# Nanobody mutations at the interface with a SAV-6107-like HEPN domain

The target was the SAV-6107-like HEPN domain-containing protein from Pseudonocardia sp. 73-21.

Target sequence: MVMGTPLSATSQRRIRVLLVRQDLELLAADLLRAAEGGVAADRTHAYIRSRLLLVAAGASGEEWLQLRNVARRAGTVYRETSDVLHSNRAFGDVPEVLVTEWEEVVATLRAAVAEKLQPMSAEGIEQ

Starting nanobody, numbered sequentially along the chain: DVQLQASGGGSVQAGGSLRLSCVASQNVSSFDTLGWYRQVPGSQRERVALIIGNLLIYAGSVEGRFTISRDNAKNSIYLQMNNLKPEDSAVYYCRARRGDTYWGQGTQVTVSS

Predicted complex (target, then binder):
Amino acid sequence: MVMGTPLSATSQRRIRVLLVRQDLELLAADLLRAAEGGVAADRTHAYIRSRLLLVAAGASGEEWLQLRNVARRAGTVYRETSDVLHSNRAFGDVPEVLVTEWEEVVATLRAAVAEKLQPMSAEGIEQ
Amino acid sequence: DVQLQASGGGSVQAGGSLRLSCVASQNVSSFDTLGWYRQVPGSQRERVALIIGNLLIYAGSVEGRFTISRDNAKNSIYLQMNNLKPEDSAVYYCRARRGDTYWGQGTQVTVSS
């Protein structure tokens, strides 16, 4: 970082955990909006998980299973990150490998949501 | 700048096999999504197979017959197509996404009955 004094590794990891959660909440909201046009402002992990499962809506066979599994894993990440944030601020000891894994789950889900919500057929016909 | 070059198309009889290759000018592991699409003239381009992270996703019409894979060392994506049917005839395009979406030129697959 070229800015002044960098944040500690612990502080940086805490920010990354918050961003993981924010991203999951935004993806859940995007999926709900696309499906029904409305958004419930509910942040319990049960509601977030159910919204993320919408990524699998309309899919079938192995695609449905793969997307459901990603969404279920992401719901678990939302719970695990909540546990980290609520347990006495979880100072210092969220392992880097775990934060990286959580970020990879979010990245995978984001790509899957983009594939689901992208209006591919309208824009790619005349290639 | 990302360039994708697809190859391996051709003509085969129904029941035959083909393997498509797509070589990227950049590291394929840098993309969040890699895949193959196909298009018959007059129709919309349709998804055939995707790699999203470690997920492999197939269209129902090709499931069990086609296999997508990648080789990071060769910056390549492959589509192994077995038990080909006349309805698989199309121009096949490889695709990669990293924010922006990039398409290959396409390679013709023709399956005779």
């Amino acid at each position: 970082m070229v800015m002044g004094t960098p944040l500690s590794a612990t502080s940086q990891r805490r920010i990354r955990v918050l961003l993981v959660r924010q991203d999951l909440e935004l993806l859940a909201a995007d999926l709900l909006r696309a499906a029904e046009g409305g958004v419930a402002a509910d942040r319990t992990h049960a509601y977030i998980r159910s919204r993320l499962l919408l990524v699998a809506a309309g899919a079938s066979g192995e695609e449905w299973l793969q997307l459901r599994n990603v969404a279920r894993r992401a719901g678990t990440v939302y719970r695990e990150t909540s546990d980290v944030l609520h347990s006495n601020r979880a100072f210092g000891d969220v392992p880097e490998v775990l934060v990286t894994e959580w970020e990879e789950v979010v990245a995978t889900l984001r790509a899957a949501v983009a594939e689901k919500l992208q209006p591919m057929s309208a824009e790619g016909i005349e290639q | 700048d990302v360039q994708l070059q697809a190859s391996g198309g051709g003509s085969v009889q129904a029941g035959g096999s083909l393997r498509l290759s797509c070589v990227a000018s950049q590291n394929v592991s840098s993309f969040d999504t890699l895949g193959w699409y196909r298009q018959v003239p007059g129709s919309q381009r349709e998804r055939v197979a995707l790699i999203i992270g470690n997920l492999l996703i197939y269209a129902g019409s090709v499931e069990g017959r086609f296999t997508i894979s990648r080789d990071n060392a060769k910056n390549s994506i492959y589509l192994q197509m077995n038990n080909l049917k006349p309805e698989d005839s199309a121009v096949y395009y490889c695709r990669a996404r990293r924010g922006d979406t990039y398409w290959g030129q396409g390679t013709q697959v023709t399956v005779s009955s």

All structures and binding effects described here were predicted by computation, and none was measured experimentally.

## CDR2 and CDR3 contacts

The first candidate changed the binder's Asn54 to Ser in CDR2 and Thr101 to Ile in CDR3. Neither original residue had a steady contact with the target. Together, the mutations boosted predicted affinity and were carried forward. Ser54 hydrogen-bonded to target Thr108, while Ile101 lay against target Met120, a suitably nonpolar partner. The binder's Thr33 also gained a hydrogen bond to target Glu115, and its Arg97 shifted from target Ala111 toward Ala114 and Gln118. Either mutation could have supplied the gain.

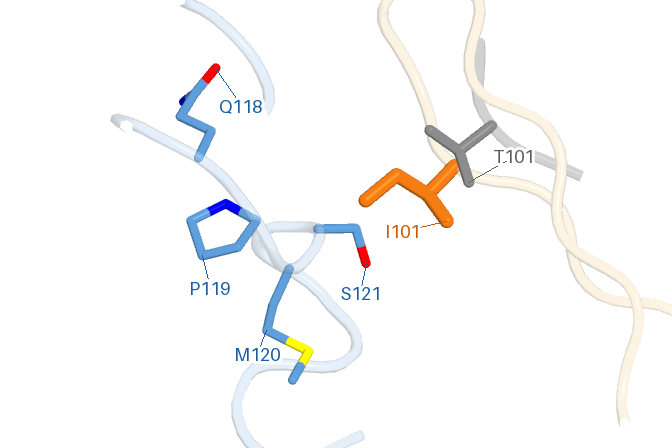
Thr101 to Ile is shown beside target Gln118, Pro119, Met120 and Ser121, with the old side chain in gray, the new one in orange and target residues in blue. Throughout, dashed lines are the polar contacts of just the one model drawn; the description keeps to bonds found in a majority of the models.

The next candidate changed Arg95 to Val and Arg97 to Tyr in CDR3. Both arginines formed salt bridges with target Glu115, and they hydrogen-bonded to the target backbone at Pro119 and Gln118, respectively. Versus the best design so far, this variant was probably a far weaker binder, and it was dropped. It could not be placed reliably on the target, plausibly because neither replacement offered a positive charge to Glu115.

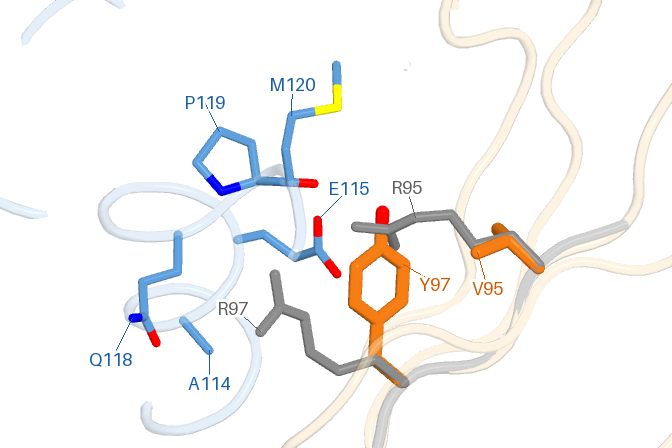
Arg95 to Val and Arg97 to Tyr are overlaid on the earlier complex, near target Ala114, Glu115, Gln118 and Pro119.

## CDR2 along the target helices

The binder's Ile57, which rested against target Glu63, was changed to Leu. Compared with the best design so far, this candidate showed a gain in predicted affinity, and the mutation was kept. Leu57 reached target Gln66 as well as Glu63, and the binder's Ile52 added a contact with target Thr108. Leucine branches farther from the backbone than isoleucine, which may have fitted it better to the aliphatic stems of these polar residues.

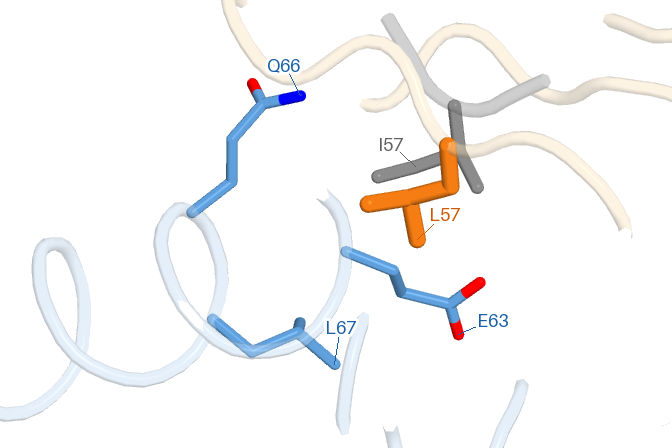
Ile57 to Leu is shown with target Glu63, Gln66 and Leu67.

The neighboring Tyr58, which only grazed target Glu63, was changed to Ile. This mutation made little difference to predicted binding and was not retained. Ile58 was equally peripheral, suggesting that the aromatic ring had contributed little. A backbone hydrogen bond from the binder's Leu56 to target Gln66 disappeared without evident cost.

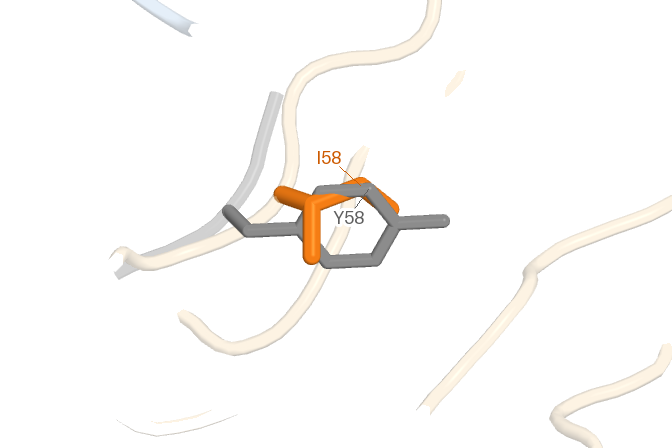
Tyr58 to Ile is shown, with no target residue near enough to be drawn.

The following candidate combined Ile52 to Gly with Leu57 to Glu. Ile52 had sat against target Thr108, Ala111 and Ala112, and Leu57 against target Glu63 and Gln66. The variant was expected to bind more weakly than the best design so far and was set aside. The binder shifted, and Gly52 hardly reached the helix. Glu57 kept the Gln66 contact and formed a salt bridge with target Lys116, but the binder's Arg47 lost its salt bridge to target Glu63, and its Leu55 left target Val70 and Thr108. The new contacts apparently did not make up for those lost.

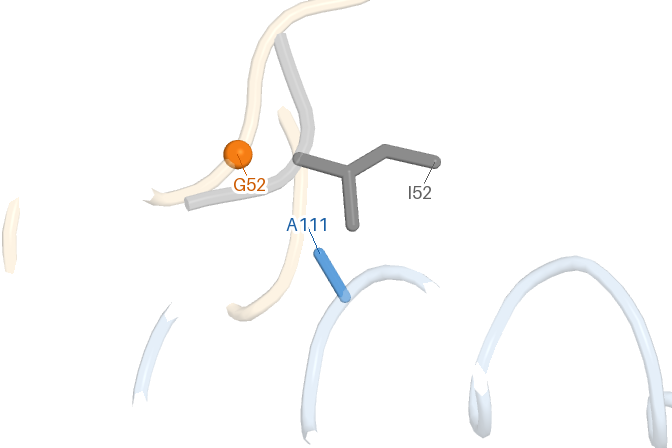
Ile52 to Gly is shown near target Ala111, with the earlier binder superimposed on the new arrangement.

Ser54, which in the current model only brushed target Gln66, was changed to Glu. The mutation left predicted affinity about the same and was not adopted. Glu54 made the same marginal contact, so the position probably had enough open space to accommodate a larger, charged side chain.

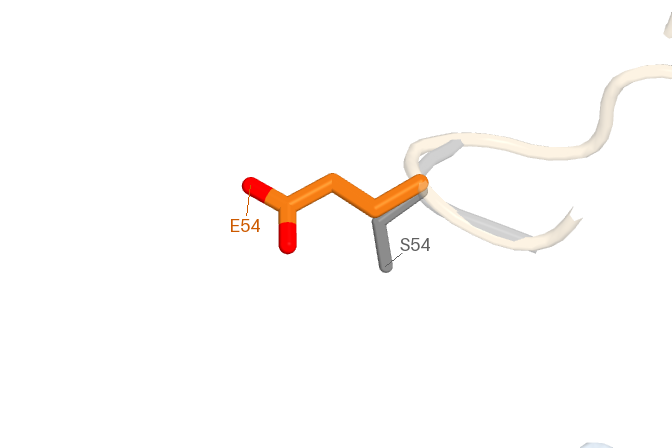
Ser54 to Glu is shown, with no target residue close enough to appear.

Leu57, lying against target Glu63 and Gln66, was next changed to Tyr. Versus the best design so far, this candidate was predicted to be much the weaker binder and was rejected. Tyr57 touched Glu63 but not Gln66. The binder's Leu50 lost contact with target Glu115 and its Ile52 with target Thr108, although Ser54 recovered its hydrogen bonds to Thr108. The ring was probably too bulky to let CDR2 sit closely on the helices.

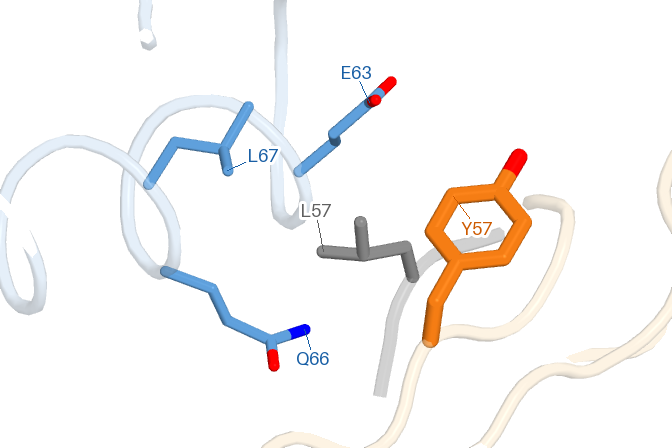
Leu57 to Tyr is shown with target Glu63, Gln66 and Leu67.

## Loops facing target Glu115 and Gln66

In CDR3, Arg95 was changed to Glu and Ile101 to Asn. Arg95 had bonded to target Glu115 and the Pro119 backbone, while Ile101 had touched target Met120 and Ser121. The binder carrying both mutations showed a large loss of predicted affinity and was discarded. No reliable complex emerged. Glu95 would have put a negative charge beside Glu115, and Asn101 a polar amide beside Met120, so either could have been responsible.

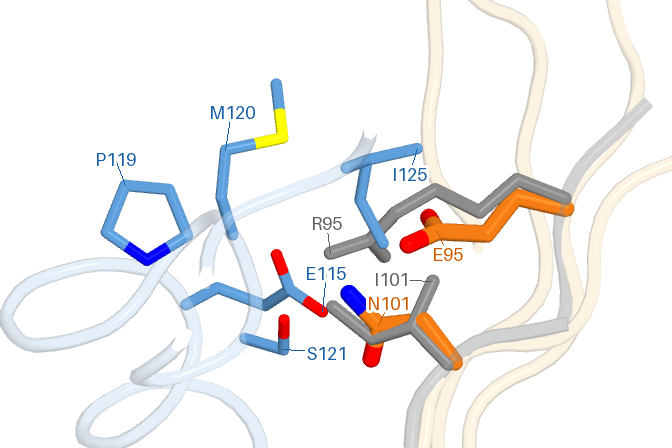
Arg95 to Glu and Ile101 to Asn are overlaid on the earlier complex, near target Glu115, Pro119, Met120 and Ser121.

Another candidate paired Asp32 to Val in CDR1 with Leu57 to Ser. Asp32 had only skimmed target Ala111, whereas Leu57 had leaned on target Glu63 and Gln66. The pair probably impaired binding severely and was not kept. Val32 remained marginal, and Ser57 scarcely reached Glu63. The binder's Ile52 also lost target Thr108, and its Leu55 lost target Gln66. These changes pointed to the small, polar serine as the likelier cause, although it was not tested alone.

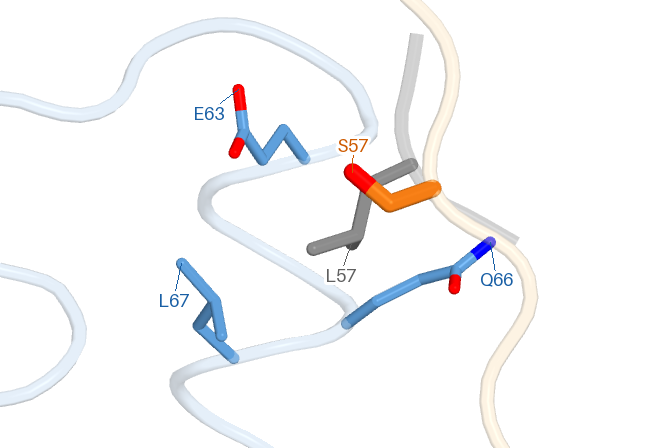
Leu57 to Ser is shown with target Glu63, Gln66 and Leu67.

Leu56 to Ser was then combined with Arg97 to Asn. Leu56 had made a backbone hydrogen bond to target Gln66, and Arg97 had engaged target Ala114, Glu115 and Gln118. The variant was expected to bind far more weakly than the best design so far, which stayed in place. The binder shifted, leaving Ser56 only faintly in touch with Gln66 and Asn97 with a hydrogen bond to Glu115 instead of a salt bridge. The binder's Arg95 and Ile101 lost their holds on target Pro119 and Met120. The shorter, neutral asparagine may have been unable to anchor CDR3.

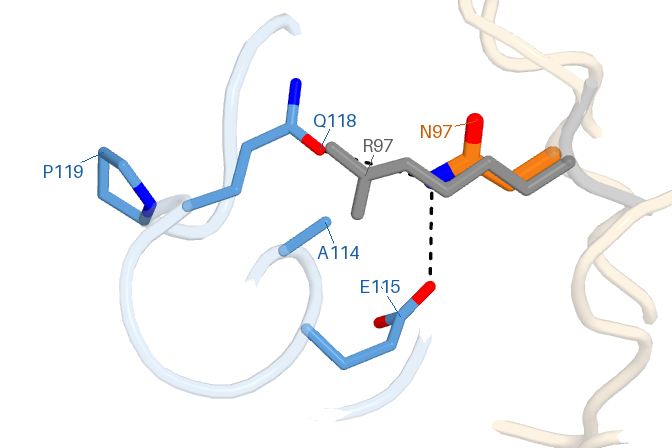
Arg97 to Asn is shown with target Ala114, Glu115, Gln118 and Pro119.

## The helix face around target Ala111

The next candidate changed Ile52 to Trp and Arg97 to Tyr. Ile52 had covered target Thr108, Ala111 and Ala112, and Arg97 had contacted target Ala114, Glu115 and Gln118. The mutations badly compromised predicted affinity and were dropped. The binder moved to a different surface, with Trp52 against target Val84, Asp93, Val94 and Pro95, and Tyr97 against target Val97. Added bulk and a missing charge had probably made the original site unfavorable.

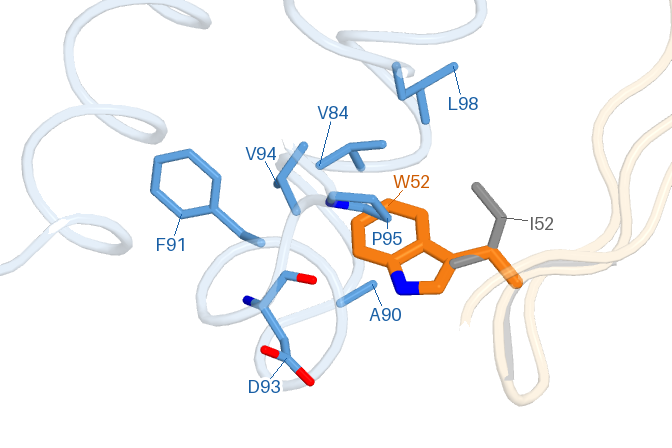
Ile52 to Trp is shown near target Val84, Asp93, Val94 and Pro95, with the earlier binder superimposed on the new arrangement.

Ile52 to Ser was tried with Leu55 to Tyr. Next to the Ile52 contacts on target Thr108, Ala111 and Ala112, Leu55 had spanned target Gln66, Val70 and Thr108. Versus the best design so far, this candidate was probably far weaker as a binder and was not retained. Its position on the target was uncertain. Serine would have removed nonpolar surface, while tyrosine may have crowded the space between the helices.

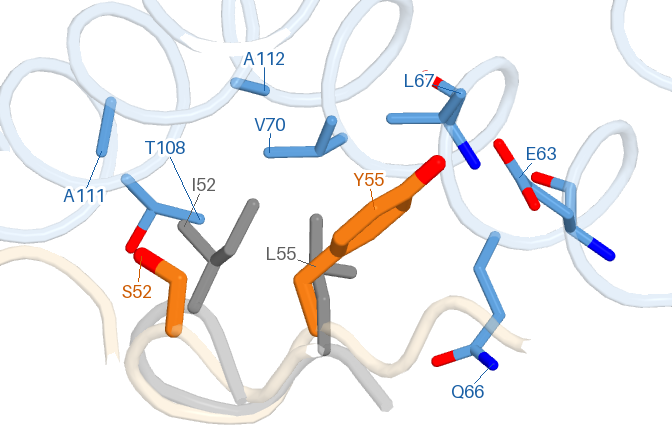
Ile52 to Ser and Leu55 to Tyr are overlaid on the earlier complex, near target Gln66, Val70, Thr108, Ala111 and Ala112.

A further candidate changed Ile52 to His and Tyr58 to Glu, replacing a residue seated on target Thr108, Ala111 and Ala112 and one at the fringe of target Glu63. It showed a steep loss of predicted affinity relative to the best design so far and was rejected. No dependable binding arrangement was found. The polar histidine ring probably suited the alanine patch poorly, though Glu58 might also have been repelled by the target's Glu63.

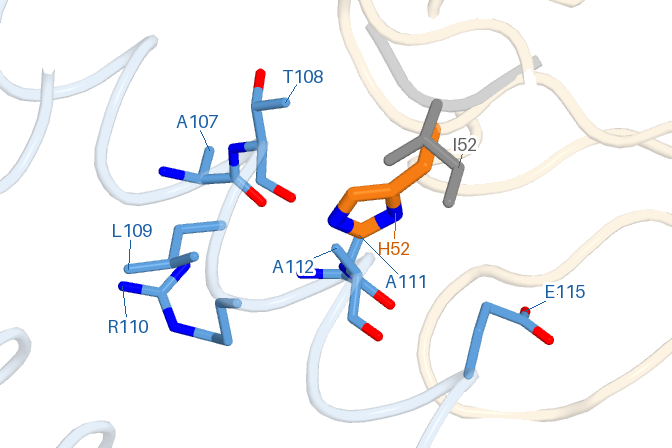
Ile52 to His is overlaid on the earlier complex, near target Thr108, Ala111, Ala112 and Glu115.

In CDR1, Thr33 was changed to His. The threonine had both lain against target Glu115 and hydrogen-bonded to it. This mutation alone sharply impaired predicted binding and was discarded. The complex could not be modelled with confidence. Histidine can also donate a hydrogen bond, but its ring was probably too large for a space that held a short hydroxyl side chain.

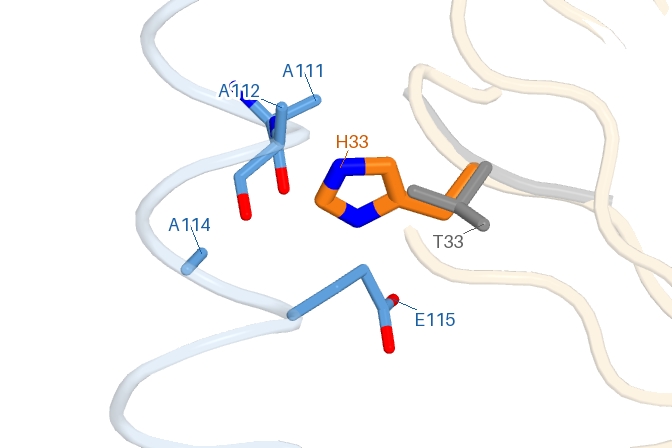
Thr33 to His is overlaid on the earlier complex, near target Ala111, Ala112, Ala114 and Glu115.

Ile52 to Arg was combined with Arg97 to Trp. The old residues had contacted the target's Thr108, Ala111 and Ala112 patch and its Ala114, Glu115 and Gln118, respectively. This variant was expected to show much weaker binding than the best design so far and was set aside. It had no well-defined placement. Arg52 would have brought a long, charged side chain to a largely nonpolar patch, and Trp97 could not have formed the salt bridge.

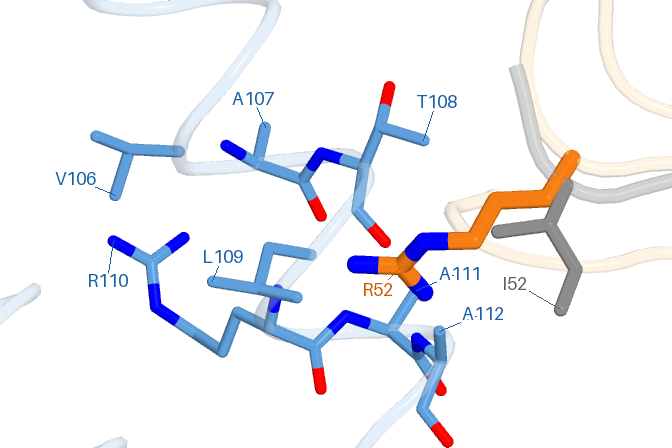
Ile52 to Arg is overlaid on the earlier complex, near target Thr108, Arg110, Ala111 and Ala112.

## The flanks of the binding loops

Asp32 was changed to Ala together with Leu56 to Phe. Asp32 had made only glancing contact with target Ala111, and the Leu56 backbone had hydrogen-bonded to target Gln66. The mutations raised predicted affinity, and both were carried forward. Ala32 and Phe56 made the same contacts as their predecessors, so the contacts did not explain the gain. Removing a negative charge near an acidic surface may have helped, but neither mutation was tested alone.

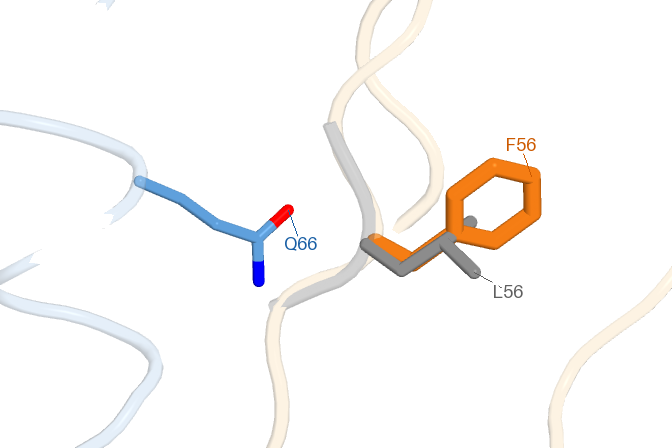
Leu56 to Phe is shown with target Gln66.

In CDR3, Ile101 was changed to Phe and Tyr102 to Asn. Ile101 had rested on target Met120, while Tyr102 had no persistent target contact. Versus the best design so far, the candidate was predicted to be a far weaker binder and was dropped. The binder shifted, Phe101 met target Gln127 instead of Met120, and Asn102 made no steady contact. The binder's Tyr37 gained a hydrogen bond to target Glu115, but Thr33 lost its own, Ile52 left Glu115, and Arg95 released the target's Pro119 backbone. The larger ring may have displaced the loop, or Tyr102 may have supported its shape.

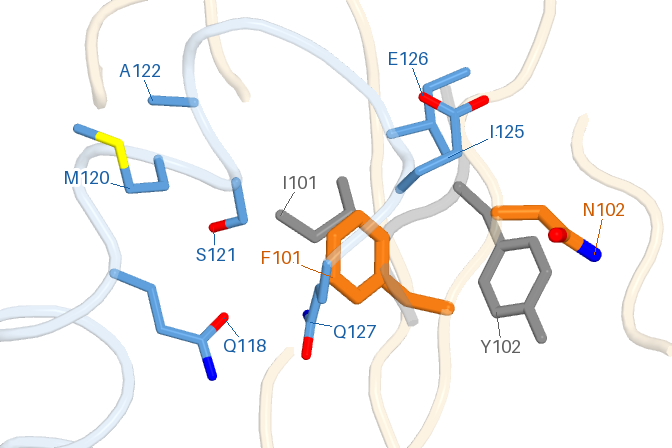
Ile101 to Phe and Tyr102 to Asn are shown near target Gln118, Met120, Ser121 and Gln127.

Leu57, still against target Glu63 and Gln66, was changed to Gly. Compared with the best design so far, this candidate showed a large loss of predicted affinity and was not kept. No credible complex was obtained. Removing the side chain probably left a gap at the interface and made the backbone more flexible.

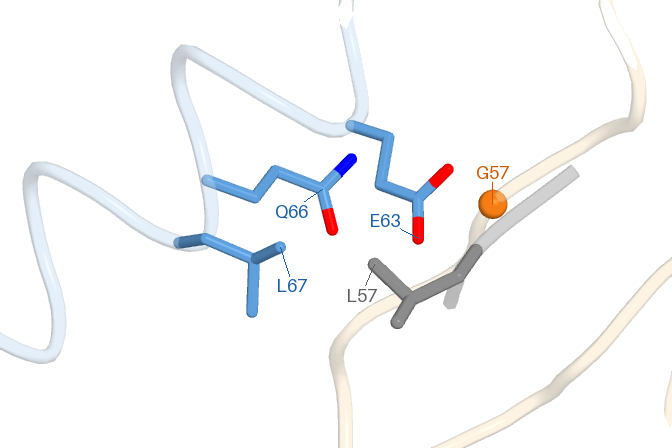
Leu57 to Gly is shown with target Glu63, Gln66 and Leu67.

## The interface as a whole

The best design overall carried Asp32 to Ala, Asn54 to Ser, Leu56 to Phe, Ile57 to Leu and Thr101 to Ile. It was predicted to bind far better than the starting nanobody, and its interface was modelled with confidence.

Final sequence: DVQLQASGGGSVQAGGSLRLSCVASQNVSSFATLGWYRQVPGSQRERVALIIGSLFLYAGSVEGRFTISRDNAKNSIYLQMNNLKPEDSAVYYCRARRGDIYWGQGTQVTVSS

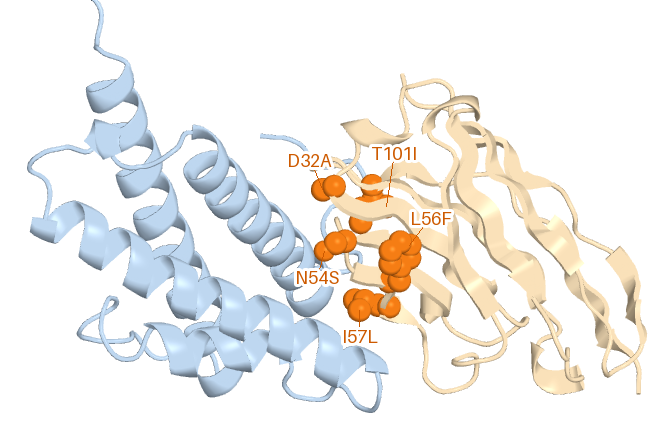
The final complex is shown with the target in pale blue, the binder in pale orange and the side chains that differ from the start as orange spheres.

The predictions favored a binder that surrounded target Glu115 with a small hydrogen-bonding residue, Thr33, and the positively charged Arg95 and Arg97, which also bonded to the adjoining target backbone. Histidine at 33 was strongly disfavored, as was every candidate lacking either arginine, although each of those carried a second mutation. The framework's Arg47 supplied a further salt bridge, to target Glu63.

Along the helices, the predictions favored medium-sized aliphatic side chains in CDR2: Ile52 on target Ala111 and Ala112, Leu55 on target Val70 and Thr108, and Leu57 on target Glu63 and Gln66. The evidence was clearest at 57, where leucine outperformed isoleucine, tyrosine and glycine in single mutations. Every replacement of Ile52, always made alongside another mutation, fared worse. Target Met120 was best served by nonpolar contact from Ile101, together with the framework's Tyr37 and Trp103.

Binder positions 32, 54, 56 and 58 each accepted at least one substitution. The predictions thus favored exploring these edges while avoiding bulky, very small or polar replacements at 52 and 57, and any loss of positive charge around target Glu115.